Q: What surface of the target does the binder cover?

A: A mostly helical patch, rich in methionine and flanked by polar side chains, near the C-terminus of a bacterial SCP2 domain-containing protein. The 69-residue minibinder lays two helices across it. Every structure and outcome here is a computer prediction, and none is a laboratory measurement.

Q: The target sequence is: MTALPPATTSAKEFLENWLPKAIAAAGLPENAKTVEVKLGIRLEGDGGGDWIFHLREGAVTVNPGPTEEAAFTLIQSVVDWRGALWEGRGGAFGKQASGLFRPNSPEQQTGPAGRPMDPAALGRLQALRGMIRMVVAGGSTGDWKVNFKLGPGPIPAEPSTTVTISAEDASAMERGELDPMQAFMAGRIQIAGDMALMMQMQAATM

The starting binder is: GPEARKELLQYARERIRAVPLAKNPAKSARFGIAYLEELFREFPDWDEEDRELRREDIEFLREVIRRNQ

The predicted pose of the binder on its target:
Amino acid sequence: MTALPPATTSAKEFLENWLPKAIAAAGLPENAKTVEVKLGIRLEGDGGGDWIFHLREGAVTVNPGPTEEAAFTLIQSVVDWRGALWEGRGGAFGKQASGLFRPNSPEQQTGPAGRPMDPAALGRLQALRGMIRMVVAGGSTGDWKVNFKLGPGPIPAEPSTTVTISAEDASAMERGELDPMQAFMAGRIQIAGDMALMMQMQAATM
Amino acid sequence: GPEARKELLQYARERIRAVPLAKNPAKSARFGIAYLEELFREFPDWDEEDRELRREDIEFLREVIRRNQ
Repeated sequence: MTALPPATTSAKEFLENWLPKAIAAAGLPENAKTVEVKLGIRLEGDGGGDWIFHLREGAVTVNPGPTEEAAFTLIQSVVDWRGALWEGRGGAFGKQASGLFRPNSPEQQTGPAGRPMDPAALGRLQALRGMIRMVVAGGSTGDWKVNFKLGPGPIPAEPSTTVTISAEDASAMERGELDPMQAFMAGRIQIAGDMALMMQMQAATM
Repeated sequence: GPEARKELLQYARERIRAVPLAKNPAKSARFGIAYLEELFREFPDWDEEDRELRREDIEFLREVIRRNQ
């Protein structure tokens, strides 16, 4: 059983030691064994840092280092990263964003777009550029945020697109009680900035 | 690919049918129109059938706005 380590585990110990070993023990899906990709992880604040998650030939290593070479980078505060992993924060957004860090979870098996890992879809995603910020607003412990940067290079100062949903609605989506498109058309998901990037991501993963 | 765009259009169309039942139908209709306009702007190569579906849905949503001013 792949249980998370205690919440007191440092991000360094979690990412560099626990996570690669837990992934190796759980095994990767067959289609992930032919994929090579570098994913950047920047955790901001006390106990944070920069790491490269490198998937190659069915094995994962995570090492400290600059994120600029990564095809995709996750940027998040340490507090919000821990909140999604150990405190259930972020609802549907938190569950998807934390899937990388939960070996053998449904979210890890479905990849970043919530669909089975597909090398062709990954290739189409790697052609996209920009940064999307997802915000879950108004939770009991404050707002929860994550950024996803597409493509290599420096992390932009501002996102291309910000997607905001209430904590209540994010929880309803997590339970399957609120469809994302219906939420958007009801005005329950606010999108600021580049809507075209959102649509490009949708098309790339279908 | 062209199939992915058609799936997005179909997905949106299914939700558009529920717009009149939303808490604020006029607001929801405006978001639906915005989605359709951006989808067709981002992916400009649609066949005539899909362009006709877009026209039909936008007219439907405009009527929802008129009825719920």

How does Ala18His + Phe31Arg in the binder change predicted binding?

A: It boosts it greatly, giving the best design so far. Phe31 lay against target Phe184, Met185 and Gly187. Arg31 keeps those contacts and adds hydrogen bonds to the backbone of Phe184 and Ile189, which a phenyl ring cannot make. His18 only grazes target Gln182, so arginine seems the likelier contributor, though neither swap appears alone.

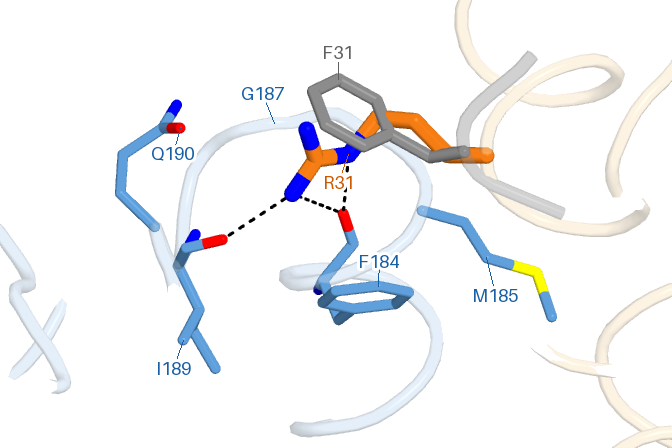
Phe31Arg beside target Phe184, Met185, Gly187 and Ile189, with the old side chain gray, the new one orange and target residues blue. Dashes in these pictures mark polar contacts in a single prediction; only those that persist from model to model count as bonds in the text.

Q: Good or bad for predicted binding: Ile16Val + Lys23Pro?

A: Bad, so both are dropped. Ile16 rests on target Met185, which the shorter valine hardly reaches. Loop position 23 has no steady target contact either way, although proline could alter the loop's shape.

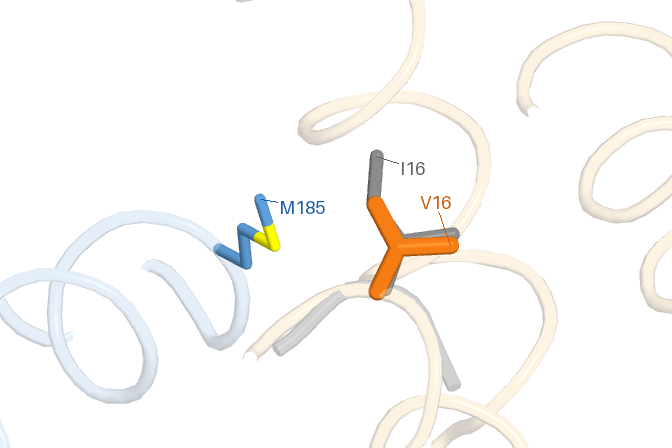
Ile16Val beside target Met185.

Q: Is Arg5Ala expected to increase affinity?

A: Yes, an increase is expected, and the swap is kept. Neither residue at this first-helix position steadily touches the target, so contacts don't explain the gain. Alanine may simply suit the helix.

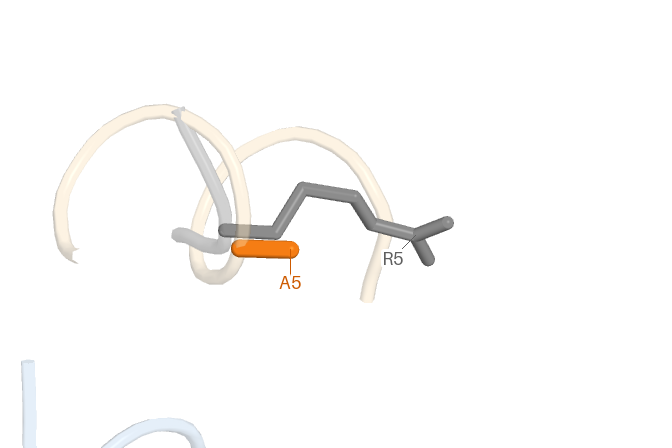
Arg5Ala, with no target residue close enough to be drawn.

Q: Is Arg15Lys + Phe43Met predicted to be the better binder?

A: No, it is predicted far worse, with no reliable placement on the target, and is discarded. Arg15 formed a salt bridge with target Asp179 and lay on Met181 and Gln182, while Phe43 covered target Met199 and Ala203. Both swaps preserve charge but change shape, and either could be responsible.

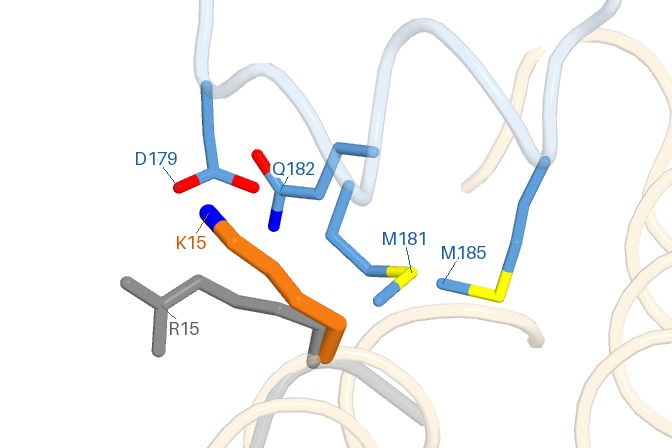
Arg15Lys, laid onto the earlier design's pose, near target Asp179, Met181, Gln182 and Met185.

Q: What does Ala4Gly + Tyr35Phe do to predicted binding?

A: It improves it, and both swaps carry forward. Phe35, on the second helix, keeps tyrosine's contacts with target Met181, Phe184 and Met199, but loses Met195 and a hydrogen bond to Gln202. Such greasy surroundings may suit a ring without a hydroxyl. Gly4 loosens alanine's contact with target Ala203, while binder Ala12 now meets target Met181.

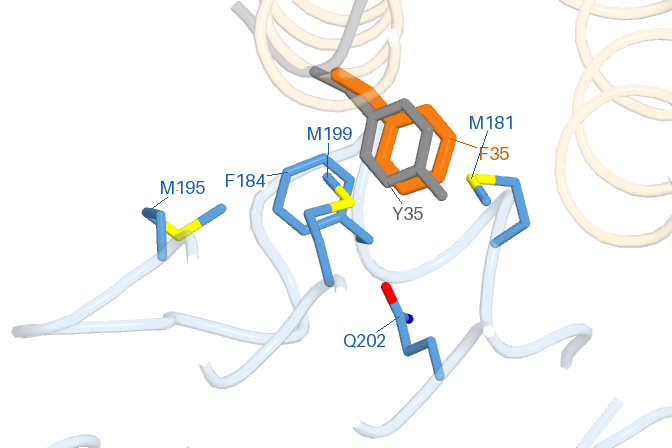
Tyr35Phe among target Met181, Phe184, Met195, Met199 and Gln202.

Q: Is Arg15Ala + Ala22Met + Glu42Val good or bad for predicted binding?

A: Good, and this becomes the best design so far. Ala15 gives up the salt bridge to target Asp179 but touches Met181, Gln182 and Met185. Met22 reaches from the loop to target Gln182, Met185 and Ala186, where alanine had no steady contact. Val42 stays on target Ala196 and Gln200 without glutamate's hydrogen bond, and binder His18 gains one to target Gln182. Together, the swaps seem to trade charged groups for nonpolar coverage.

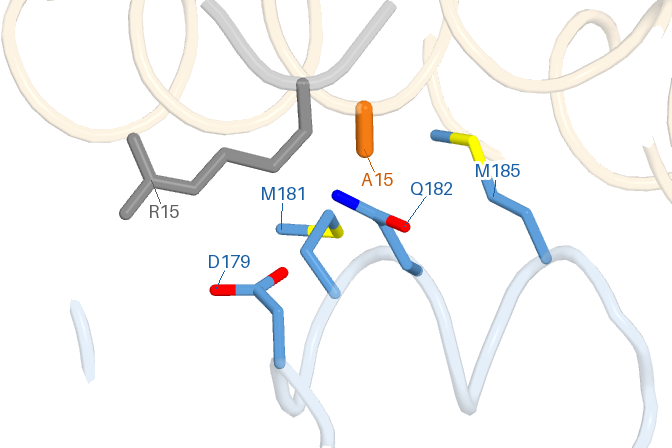
Arg15Ala near target Asp179, Met181, Gln182 and Met185.

Q: Should Ser28Tyr + Phe43Leu be expected to raise affinity?

A: No, a large decrease is expected, so neither stays. Ser28 hydrogen-bonded to the backbone of target Met185; the bulkier tyrosine lies on Met185 and Ala186 and bonds to the Ala186 backbone instead. Leu43 loses phenylalanine's contact with target Met199. Binder Leu8, Ala15 and Arg31 also lose contacts, suggesting a disturbed fit across both helices.

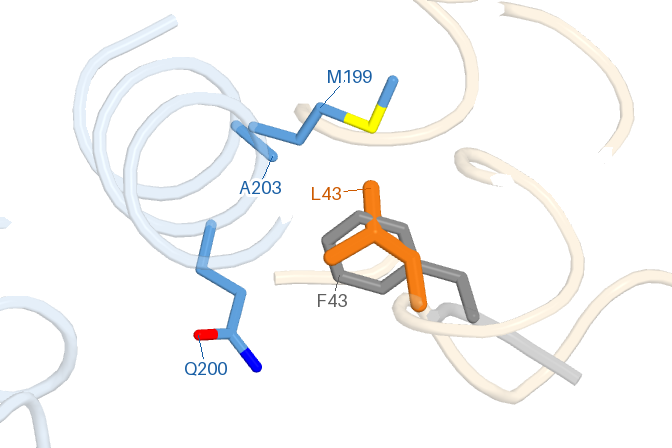
Phe43Leu beside target Met199, Gln200 and Ala203.

Q: Is Gly1Asp + Glu38Gln predicted to bind better?

A: No, it is predicted comparable, and the best design so far stands. At the binder's tip, Asp1 forms a salt bridge with target Arg124, which glycine only brushed. Gln38 keeps glutamate's contact with target Met199 but loses Met195. The effects may be small or may cancel.

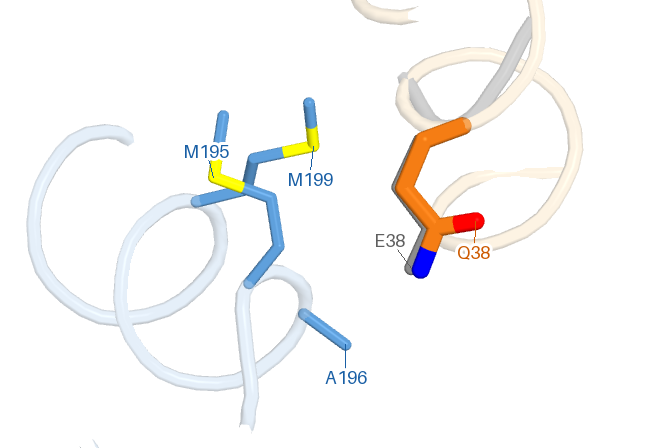
Glu38Gln near target Met195, Ala196 and Met199.

Q: How does Gly1Ser + Phe40Leu affect predicted binding?

A: It leaves it about the same, and neither swap is adopted. Ser1 makes fuller contact with target Arg124 than glycine did, while position 40 has no steady target contact before or after. Engaging Arg124 from a probably mobile chain end seems to offer little.

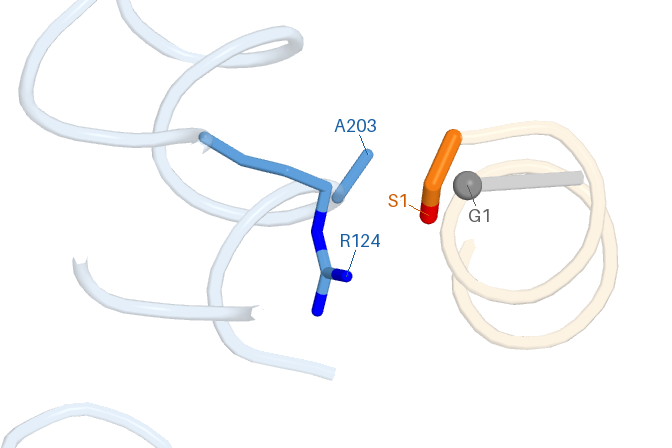
Gly1Ser near target Arg124 and Ala203.

Q: Good or bad in the prediction: Leu8Arg + Arg31Thr?

A: Very bad: no convincing complex emerges, and the pair is dropped. Leu8 nestled against target Met199, Gln202 and Met206, a largely nonpolar spot that probably disfavors a charge. Threonine is likely too short for Arg31's bonds to the backbone of target Phe184 and Ile189. Either change could explain the loss.

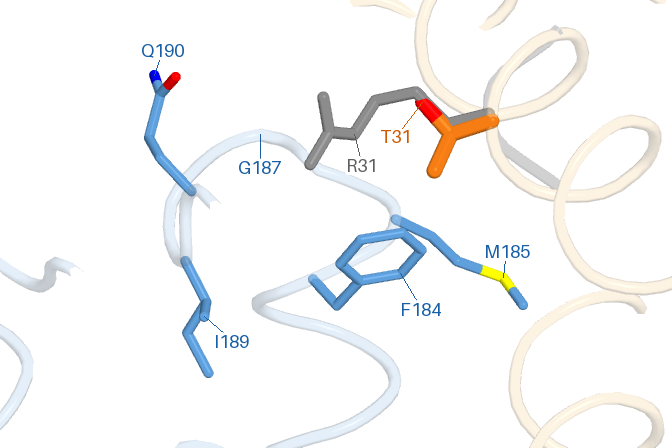
Arg31Thr, laid onto the earlier design's pose, near target Phe184, Met185, Gly187 and Ile189.

Q: Is higher affinity expected from Gly32Gln + Phe35His + Glu38Gln?

A: No, a large drop is expected, with no dependable binding position, so these are set aside. Gly32 skimmed target Met185, where glutamine may lack room. Histidine brings polarity to Phe35's site among target Met181, Phe184 and Met199. Glu38Gln was tolerated in an earlier pair, which points toward the other swaps.

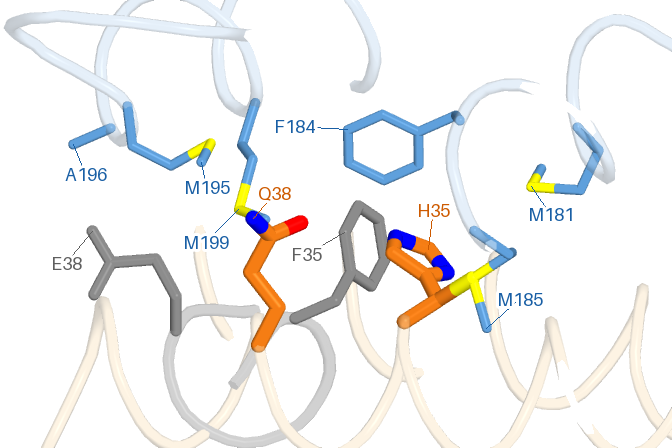
Phe35His + Glu38Gln near target Met181, Phe184, Met195 and Met199.

Q: Is Ala12Lys + Ala15Gln + Phe35Leu the better binder in the prediction?

A: No, it is predicted much worse and is not kept. Lys12 still touches target Met181, but puts a charge beside it. Gln15 gains a hydrogen bond to target Gln182 and contact with Asp179, yet loses Met185. Leu35 keeps target Phe184 and gains Met185, but lets go of Met181 and Met199. Poorer nonpolar packing plausibly outweighs the polar gains, which include a salt bridge from binder Glu7 to target Arg115.

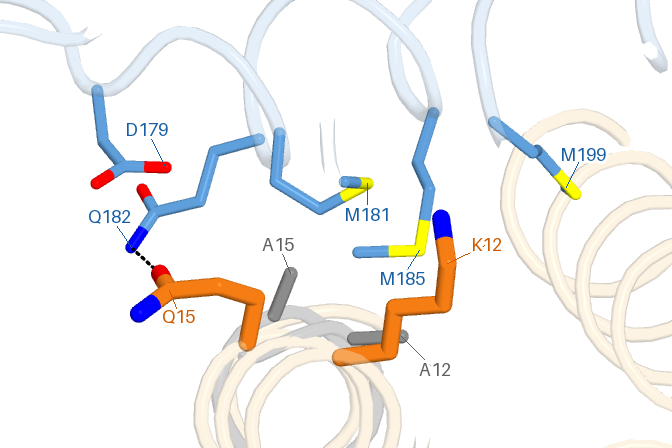
Ala12Lys + Ala15Gln near target Asp179, Met181, Gln182 and Met185.

Q: How does Glu7Leu change predicted binding?

A: It leaves it essentially as is, so Glu7 stays. Both side chains lie on target Met206. Binder Leu8 shifts from target Met199 to Ala203, and binder Tyr11 loses its hydrogen bond to target Asp179. The greasier residue brings no apparent net benefit at this edge.

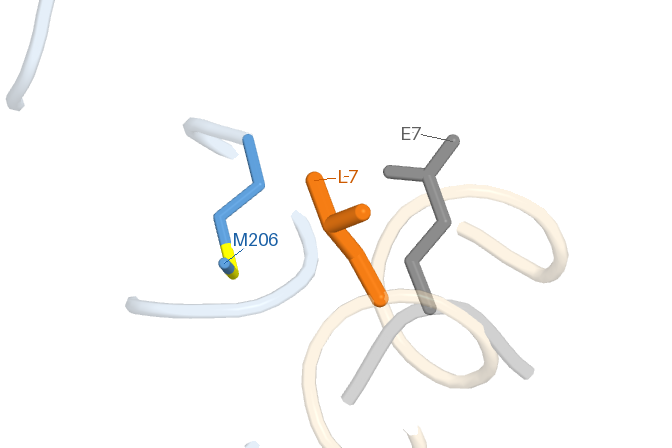
Glu7Leu beside target Met206.

Q: Good or bad for modelled binding: Ser28Asn + Glu38Ile?

A: Bad, and both are discarded. Asn28 touches target Met185 and Ala186 but lacks serine's backbone hydrogen bond. Ile38 meets target Met195 and Met199, just as glutamate did. Binder Ala15 and Arg31 both lose Met185, so the larger residue at 28 may be nudging that corner apart.

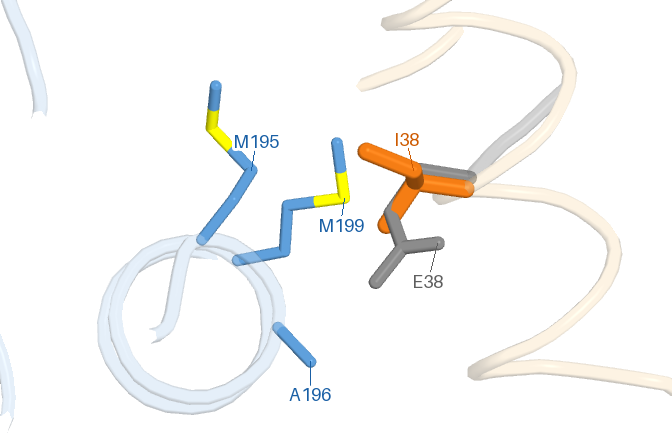
Glu38Ile near target Met195, Ala196 and Met199.

Q: Is Tyr11Phe + Ala15Trp expected to increase affinity?

A: No, a decrease is expected, so the pair is dropped. Without the hydroxyl, Phe11 loses tyrosine's hydrogen bonds to target Asp179 and the Met181 backbone. Trp15 makes its own bond to Asp179 but loses target Met185, and binder His18 parts from target Gln182. The large ring may crowd this edge.

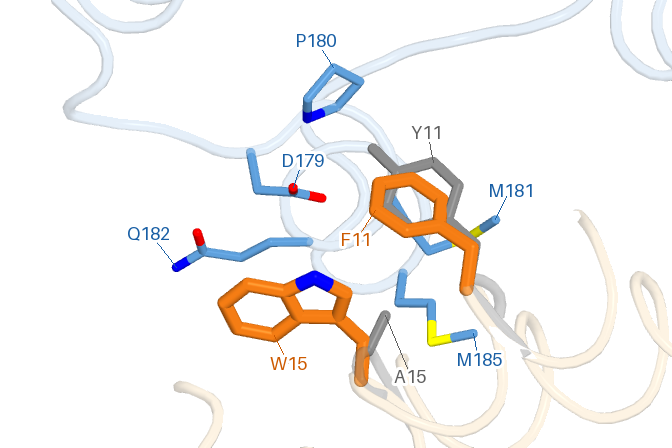
Tyr11Phe + Ala15Trp near target Asp179, Pro180, Met181, Gln182 and Met185.

Q: Which design comes out best overall?

A: The one carrying Ala4Gly + Arg5Ala + Arg15Ala + Ala18His + Ala22Met + Phe31Arg + Tyr35Phe + Glu42Val. It is predicted to bind far better than the start, with a confidently modelled interface.

Its sequence is: GPEGAKELLQYAREAIRHVPLMKNPAKSARRGIAFLEELFRVFPDWDEEDRELRREDIEFLREVIRRNQ

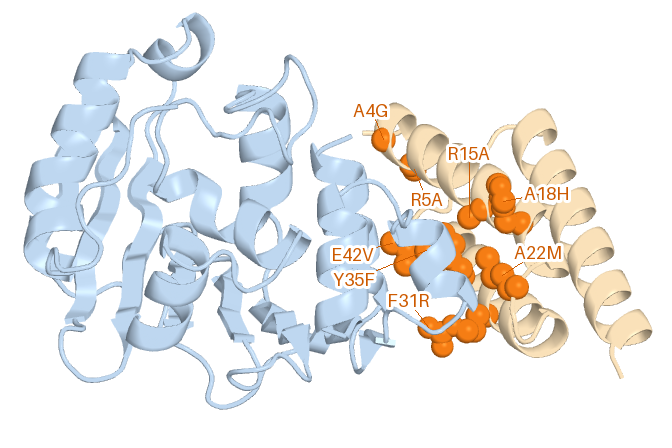
The final complex, with the target pale blue, the binder pale orange and side chains that differ from the start as orange spheres.

Q: What does this target want from a binder?

A: The predictions favor nonpolar cover for its methionines. Binder Phe35 spans target Met181, Phe184 and Met199; binder Leu8, Leu39 and Phe43 surround Met199; and binder Ile16 and Met22 cover target Met185. Small residues appear to suit binder positions 12, 15 and 32.

Around that core, they favor well-placed hydrogen bonds, especially to the target backbone: binder Arg31 to Phe184 and Ile189, Ser28 to Met185, and Tyr11 to Met181. Binder Tyr11 and His18 also bond to target Asp179 and Gln182, respectively. Salt bridges to target Asp179 or Arg124 seem dispensable.

They argue against replacing the phenyl rings at binder positions 35 and 43, adding charge at 8 or 12, enlarging 28, or shortening 16 or 31. Because those swaps all came in combinations, each individual preference remains an inference.